Interviewer: The target is a PPC domain-containing protein from Clostridium perfringens.

Target sequence: MEIIECLYSIDIQNPSDLNIVVENLDNIKMNWLLYSADDLSNYVDYANVGGNKLSNTCKLNPGKYYLCVYQFENSGTGNYTVNLQNK

Starting minibinder sequence: GILVVAVSPKLGIKVYALALDDAPPKSKIEVDPKKNTITITGKVDRSLTEEEIRAALKRVKEEEKKQQQ

Co-folded model of the target and the binder:
């Protein structure tokens, strides 16, 4: 059984510089990936700043995207926050 | 799954939390009206490979089609 509870659908209505900040509250081995719903074969962005505030500013055309917050190495259970802000 | 929705009109963004099993999504999604930002609180409890992520996204995309209005 797979539990995928860290997936988010994001609809962008205007060309945007979307700032995504994922804060790792419990020192878990985690990251995030952003996909365009039009092409699930590759992510379009990911965090380019590491540490406990995994962030990037993503240049996005209008459309639907999926944000996946995931643990890349089993290190337990932990809380996180995501902050989404357009400029 | 059941969608939790946050909408920010100034940002032109709608955000949905999705779950693929029988449990409702446990994430909390809030709009900060003063800063016009969206904040999500969630939890990770297992690791995923990129192939598992893509498989889950395909399932999410199919599930979204079923739950459209």
């Amino acid at each position: 059984m797979e539990i995928i509870e860290c997936l988010y659908s994001i609809d962008i209505q205007n060309p945007s510089d979307l700032n995504i900040v994922v804060e790792n509250l419990d020192n878990i081995k985690m990251n995030w990936l952003l996909y365009s719903a039009d092409d699930l074969s590759n992510y379009v962005d990911y965090a380019n700043v590491g540490g406990n505030k995994l962030s990037n500013t993503c240049k996005l055309n209008p459309g639907k995207y999926y944000l996946c917050v995931y643990q890349f190495e089993n290190s337990g259970t932990g809380n996180y926050t995501v902050n989404l802000q357009n400029k | 799954g059941i969608l939790v929705v946050a909408v920010s009109p100034k940002l032109g963004i709608k955000v949905y939390a999705l779950a693929l099993d029988d449990a409702p999504p446990k994430s909390k999604i809030e709009v900060d009206p003063k800063k016009n930002t969206i904040t999500i609180t969630g939890k990770v409890d297992r690791s995923l490979t990129e192939e598992e992520i893509r498989a889950a996204l395909k399932r999410v995309k199919e599930e979204e089609k079923k739950q459209q209005q």

All structures and binding changes here are computed predictions, not laboratory observations.

Suppose the binder carries Y16R/S47A. Does it become a poorer binder?

Designer: No, it is predicted to be about as good as before, so the starting design remains the incumbent, our best so far. Binder R16 keeps the backbone hydrogen bond to target S9, but loses tyrosine's packing there and brings a positive charge near target K64. Binder A47 gives up contact with target F72 and serine's side-chain hydrogen bond to N74. Both positions retain their backbone bonds, which may explain the tolerance.

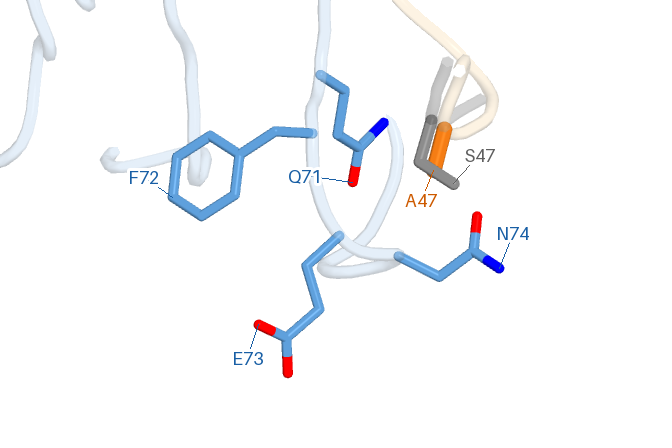
S47A beside target Q71, F72, E73 and N74, with the old side chain gray, the new one orange and target residues blue. Here and below, any dashes link polar atoms that lie close in one sampled model; the discussion ignores those that don't recur across predictions.

Interviewer: I'm thinking about L11M/K43P/S47P for the binder. Is it worth it?

Designer: Probably, yes. A gain in binding is predicted, and this becomes the incumbent. Binder M11 keeps leucine's contacts with target Q85 and N86. P43, in a binder strand, loses lysine's packing on target T77. P47, in a binder loop, still rests against target Q71, E73 and N74, but loses F72 and both hydrogen bonds to N74. The contacts don't readily explain the gain. Proline may help by restricting the backbone, though no mutation is isolated.

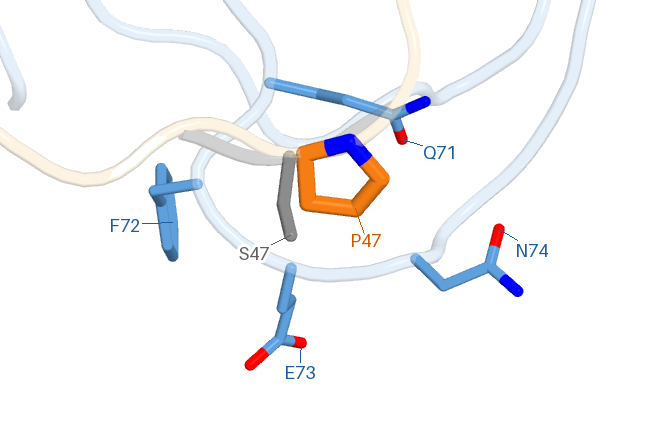
S47P beside target Q71, F72, E73 and N74.

Interviewer: Is binding lower or higher after I38E/I40Y?

Designer: Much lower in the prediction, so the incumbent stays. Both positions lie in a binder strand that pairs with a target strand. Glutamate at 38 loses the packing and backbone bond with target L84, plausibly because a charge suits that hydrophobic neighbor poorly. Tyrosine at 40 keeps its contact with target Y8 and its backbone bond to V82, but no longer packs against V82.

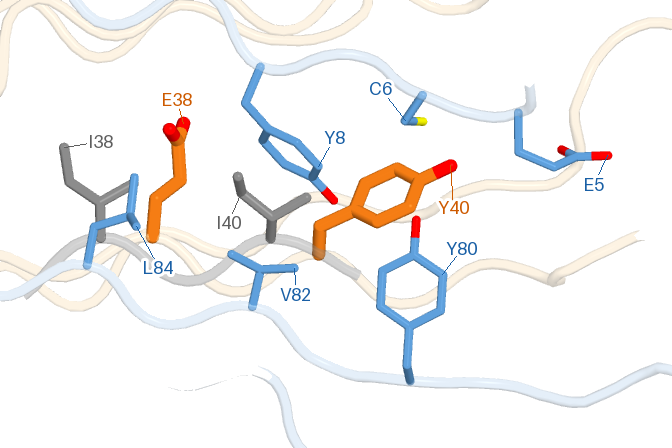
I38E/I40Y among target E5, C6, Y8, Y80, V82 and L84.

Interviewer: Where does K35R/P47A land relative to the incumbent?

Designer: On par in predicted binding, so it isn't kept. Binder R35 makes the same backbone bond to target Q85 as lysine. Binder A47 recovers contact with target F72 and a backbone bond to N74, with no net benefit.

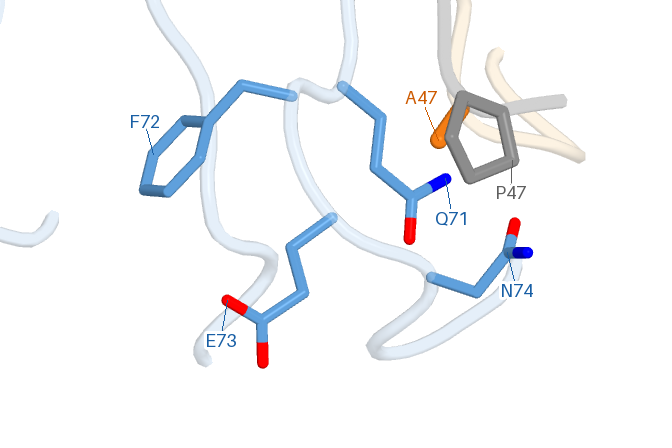
P47A beside target Q71, F72, E73 and N74.

Interviewer: Is the K26L/G42Q version a better binder than the incumbent?

Designer: No, it is predicted to be poorer and is dropped. Binder K26 lies against target E5 and hydrogen-bonds to it through the backbone, whereas leucine finds no lasting contact. Binder Q42 keeps glycine's backbone bond to target Y80 and adds packing. Losing a positive residue beside a glutamate could hurt, as could the extra bulk at 42.

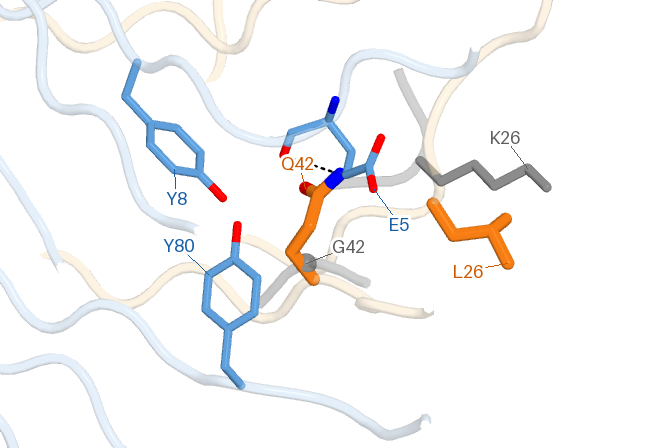
K26L/G42Q with target E5, Y8 and Y80.

Interviewer: Suppose D21G/K26R/P47S is present. Does binding suffer?

Designer: No, it is expected to hold about level, and the incumbent stays. Binder position 21 only grazes the target either way. Binder R26 preserves the contacts with target E5 and adds a salt bridge, while binder S47 restores the hydrogen bonds to target N74. Extra polar contacts need not pay, perhaps because they replace bonds to water.

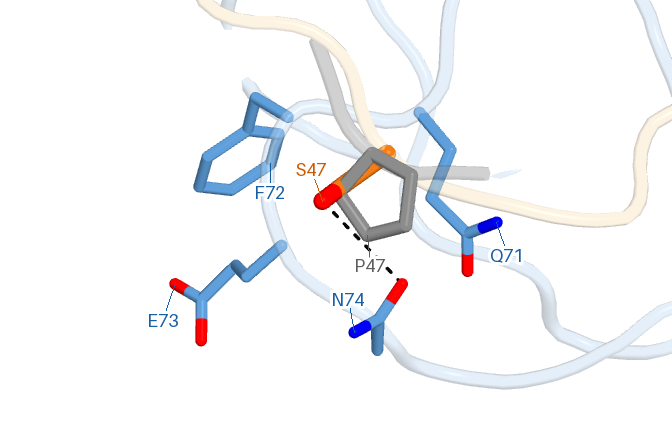
P47S beside target Q71, F72, E73 and N74.

Interviewer: Is Y16R/P47A worth making?

Designer: Not for binding, as no change is expected, so it isn't carried forward. Binder R16 again keeps its backbone bond to target S9 while sitting near the like-charged K64. Binder A47 regains contact with target F72 and the backbone bond to N74. Serine, proline and alanine all appear acceptable at 47.

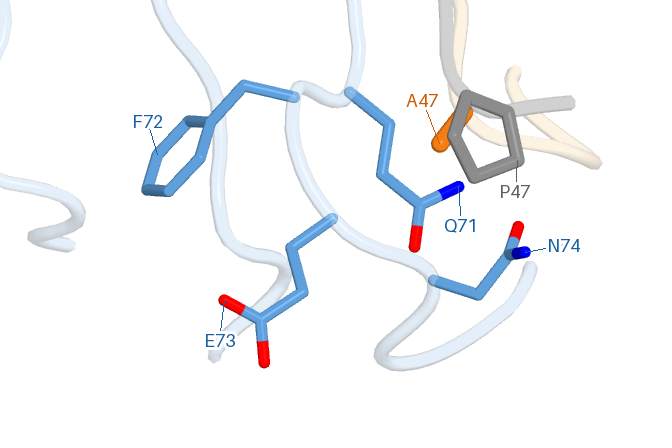
P47A with target Q71, F72, E73 and N74.

Interviewer: Does binding go down or up with K26A/I53K?

Designer: Down, by the prediction, and the incumbent stands. Binder A26 hardly reaches target E5. In the binder's helix, K53 still lies against target C68 and Y70, but puts a charge where isoleucine offers a hydrophobic surface. Either change could be responsible.

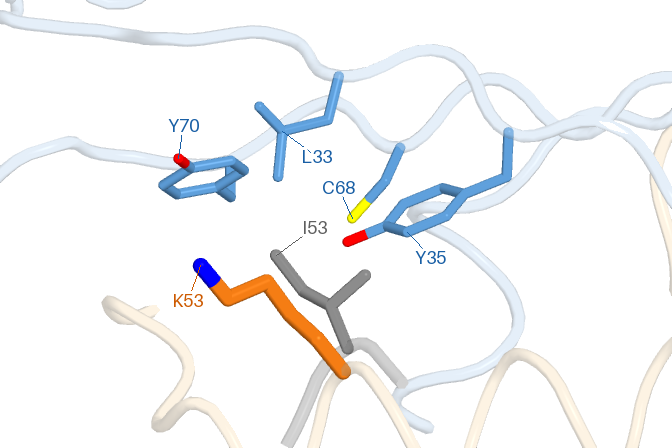
I53K among target L33, Y35, C68 and Y70.

Interviewer: Where does I38F/I40Y fall against the incumbent?

Designer: Level in predicted binding, so it isn't adopted. The binder shifts on the target, but its F38 keeps the packing and backbone bond with target L84, and its Y40 still meets target Y8. This differs from the much poorer I38E/I40Y only at 38, which suggests that a hydrophobic side chain there matters.

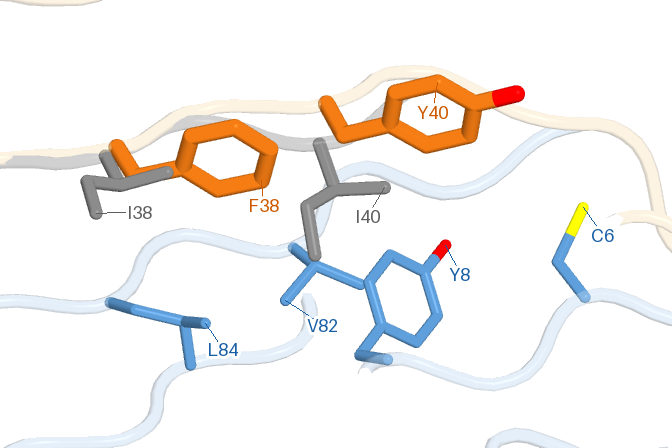
I38F/I40Y among target C6, Y8, V82 and L84.

Interviewer: Does M11T/T39V make a better binder than the incumbent?

Designer: No, they are modelled as on par, and the incumbent stays. Binder T11 loses packing against target Q85 and N86 but keeps its backbone bond to N86. Binder V39 lacks threonine's hydroxyl and loses the hydrogen bond to target N83. Those side-chain contacts seem dispensable here.

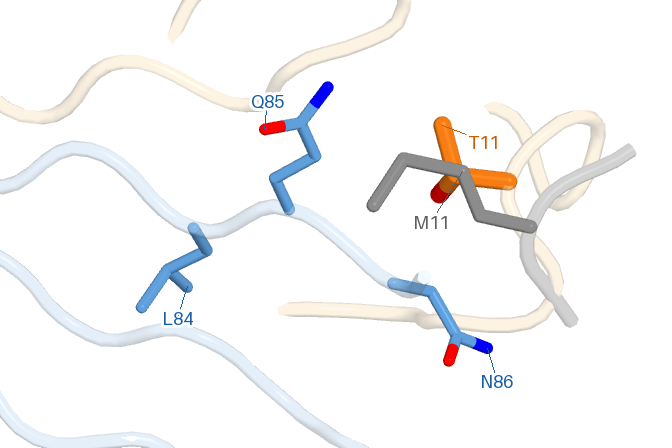
M11T beside target L84, Q85 and N86.

Interviewer: Suppose the next step is Y16R/L18F. Is the binder poorer for it?

Designer: No, it is predicted to be far better and becomes the incumbent. Binder F18 keeps leucine's packing against target L7, Y8 and S9 and reaches I4, while losing Y66 and the backbone bond to L7. The larger ring may fill this largely hydrophobic patch better. Binder R16 behaves as in its earlier, neutral pairings. That hints at L18F, but it never appears alone, so the gain belongs to the pair.

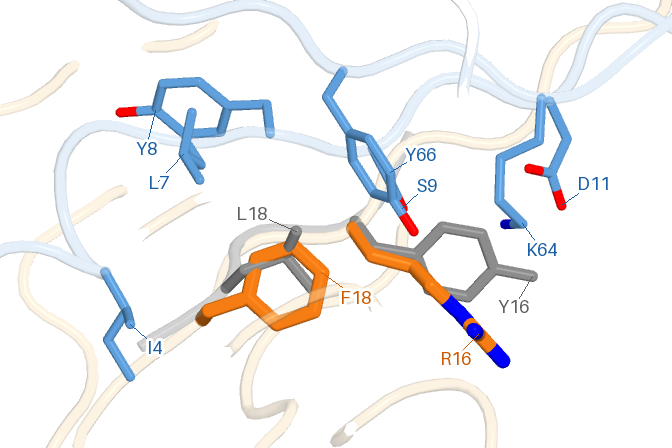
Y16R/L18F among target I4, L7, Y8, S9, D11, K64 and Y66.

Interviewer: What about V15S/P47M/V60M? Is that worthwhile?

Designer: Probably not. Binding is predicted to fall steeply, so it is discarded. Binder S15 gains a hydrogen bond to the backbone of target S9, and binder M47 trades packing on target N74 for a backbone bond. In the helix, M60 leaves target I4 and reaches Y8 and S9, while binder F18 loses I4 and Y8. Methionine may be crowding the ring, though the three effects can't be separated.

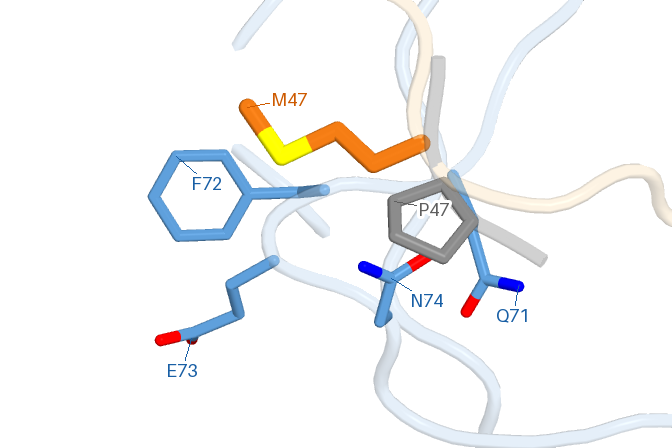
P47M beside target Q71, F72, E73 and N74.

Interviewer: Is binding lower or higher after P43V/K65E?

Designer: Lower, as computed, so neither is kept. Binder position 43 only brushes the target around G78 to Y80 with either residue, and binder position 65 has no persistent contact. These contacts don't explain the drop. Lost proline rigidity or the charge reversal might.

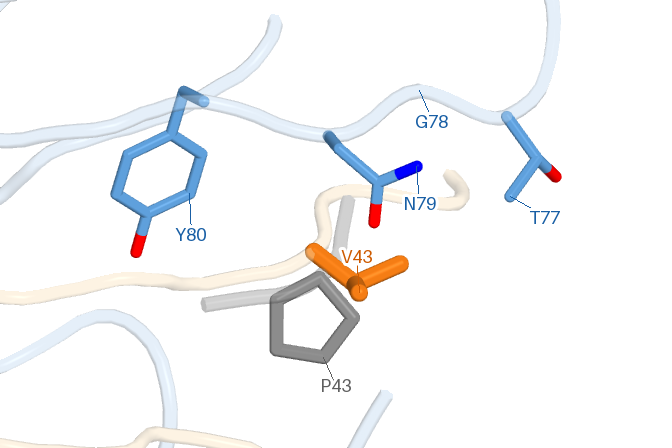
P43V beside target T77, G78, N79 and Y80.

Interviewer: Where does M11A/R46F/E52Y land?

Designer: Far below the incumbent in predicted binding, so it is dropped. Binder A11 loses packing on target Q85 and N86, although the tolerated T11 does too. Binder F46 exchanges a hydrogen bond to the backbone of target M1 for packing on E2, and binder Y52 contacts target I4 instead of I3. Binder F18 also loses I4, so the new rings may disturb the fit around the target's N-terminus.

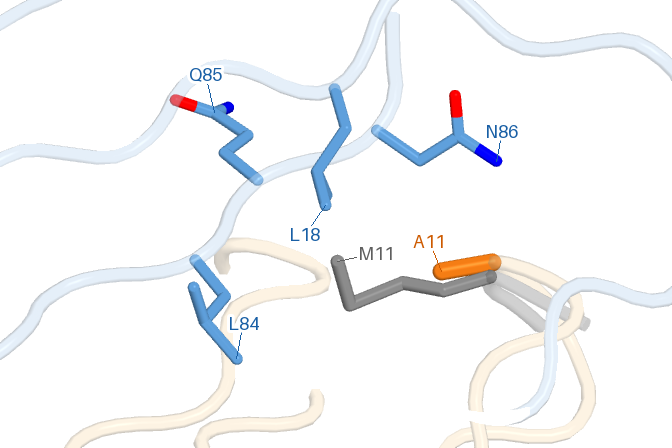
M11A with target L18, L84, Q85 and N86.

Interviewer: Is the K14I/L48A/E64K version better than the incumbent?

Designer: No, it is predicted to bind far more poorly and is set aside. Binder I14 keeps the backbone bond to target D11, while the smaller A48 loses target C6. Binder E64 hydrogen-bonds to target S9 and Y66 and forms a salt bridge with target K64. Lysine loses all of these and faces a like charge, a plausible cost, though not an isolated one.

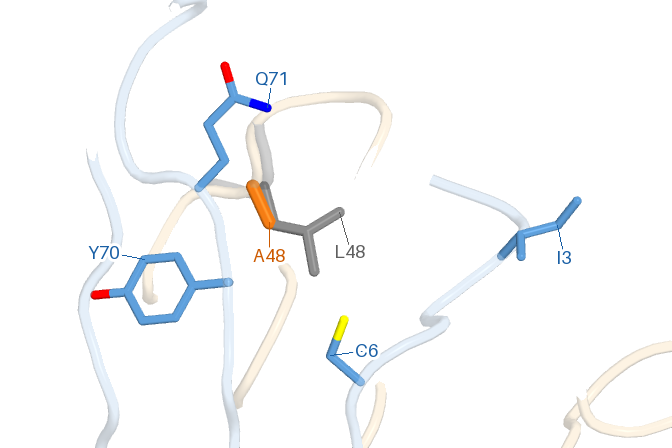
L48A among target I3, C6, Y70 and Q71.

Interviewer: Suppose the binder has I40V/D45S/R46Q. Does it bind more poorly?

Designer: Yes, according to the prediction, and the incumbent stays. Binder V40 preserves the contacts with target Y8 and V82. In the binder's loop, S45 swaps packing on target M1 and T77 for a backbone bond to Q71, and Q46 loses arginine's hydrogen bond to target M1. The loop changes most visibly, but the smaller valine could contribute.

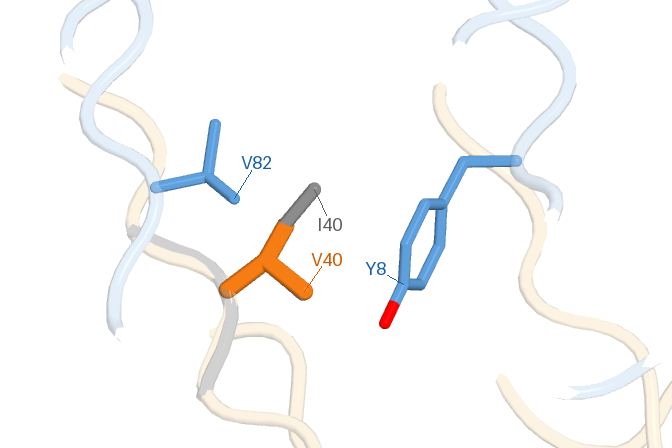
I40V beside target Y8 and V82.

Interviewer: I'm considering M11K/T39N/G42L. Is it worth it?

Designer: Probably not. Binding is predicted to fall sharply, so the incumbent stands. Binder K11 still rests against target N86, but loses the backbone bond to it and the contact with Q85. Binder position 39 only skims the target with either residue. Binder L42 packs against target Y80 but gives up glycine's backbone bond to it, and elsewhere binder F18 loses target I4 and Y8. The variant with glutamine at 42 is also poorer, so this strand may have little room for a side chain there, though neither step isolates the position.

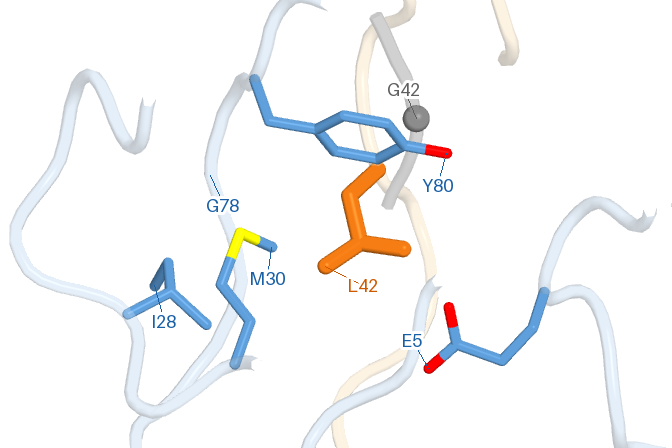
G42L among target E5, I28, M30, G78 and Y80, with the old binder superimposed on the new pose.

Interviewer: Is binding lower or higher after D45N/R46K?

Designer: Lower in the prediction, so it isn't kept. Like serine before it, binder N45 trades target M1 and T77 for a backbone bond to Q71, and binder K46 loses the bond to M1 despite staying positive. Even conservative replacements cost something, suggesting that the particular chemistry of D45, R46 or both matters.

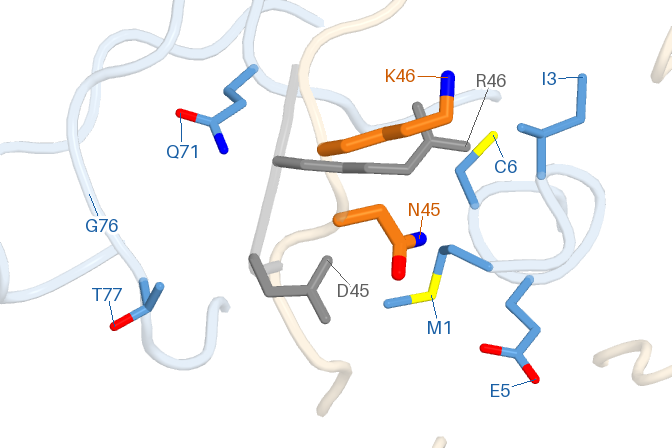
D45N/R46K among target M1, I3, E5, C6, Q71, G76 and T77.

Interviewer: Which design is best overall?

Designer: The one carrying L11M/Y16R/L18F/K43P/S47P. It is predicted to bind far better than the start, with a confidently modelled interface.

Final sequence: GILVVAVSPKMGIKVRAFALDDAPPKSKIEVDPKKNTITITGPVDRPLTEEEIRAALKRVKEEEKKQQQ

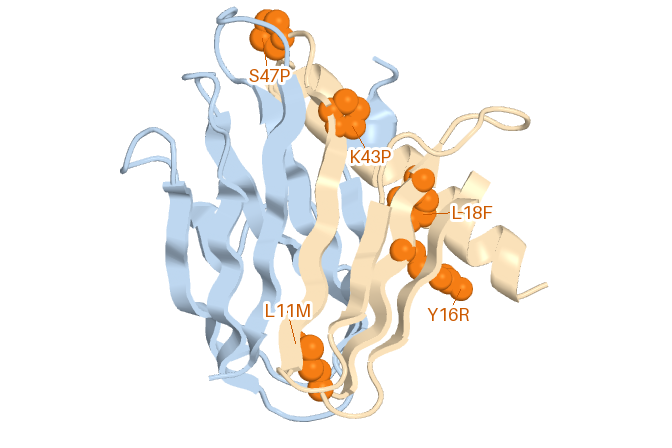
The whole final complex, with the target pale blue, the binder pale orange and side chains that differ from the start as orange spheres.

Interviewer: What does this target want from a binder?

Designer: The predictions favor two binder strands pairing with the target's backbone: positions 12 to 16 along target Q13 to S9, and 38 to 44 along target L84 to G78. They favor hydrophobic side chains around that framework. These include phenylalanine at binder 18, alongside R16, against target I4, L7 and Y8, and isoleucine or phenylalanine at binder 38 against target L84. Binder L48, I53, L57 and V60 cover the target surface that includes Y66, C68 and Y70.

They also favor complementary charges, with glutamate at binder 64 facing target K64 and lysine or arginine at binder 26 facing target E5, and they favor keeping the binder's D45 and R46. Binder positions 11 and 16 allow some variety, and 47 accepts serine, alanine or proline.

The cautions come mostly from combined mutations, so they are less certain individually. In the binder, the predictions argue against charge at 38 or 53, lysine at 64, bulk in place of G42, and larger neighbors that cost F18 its contact with target I4.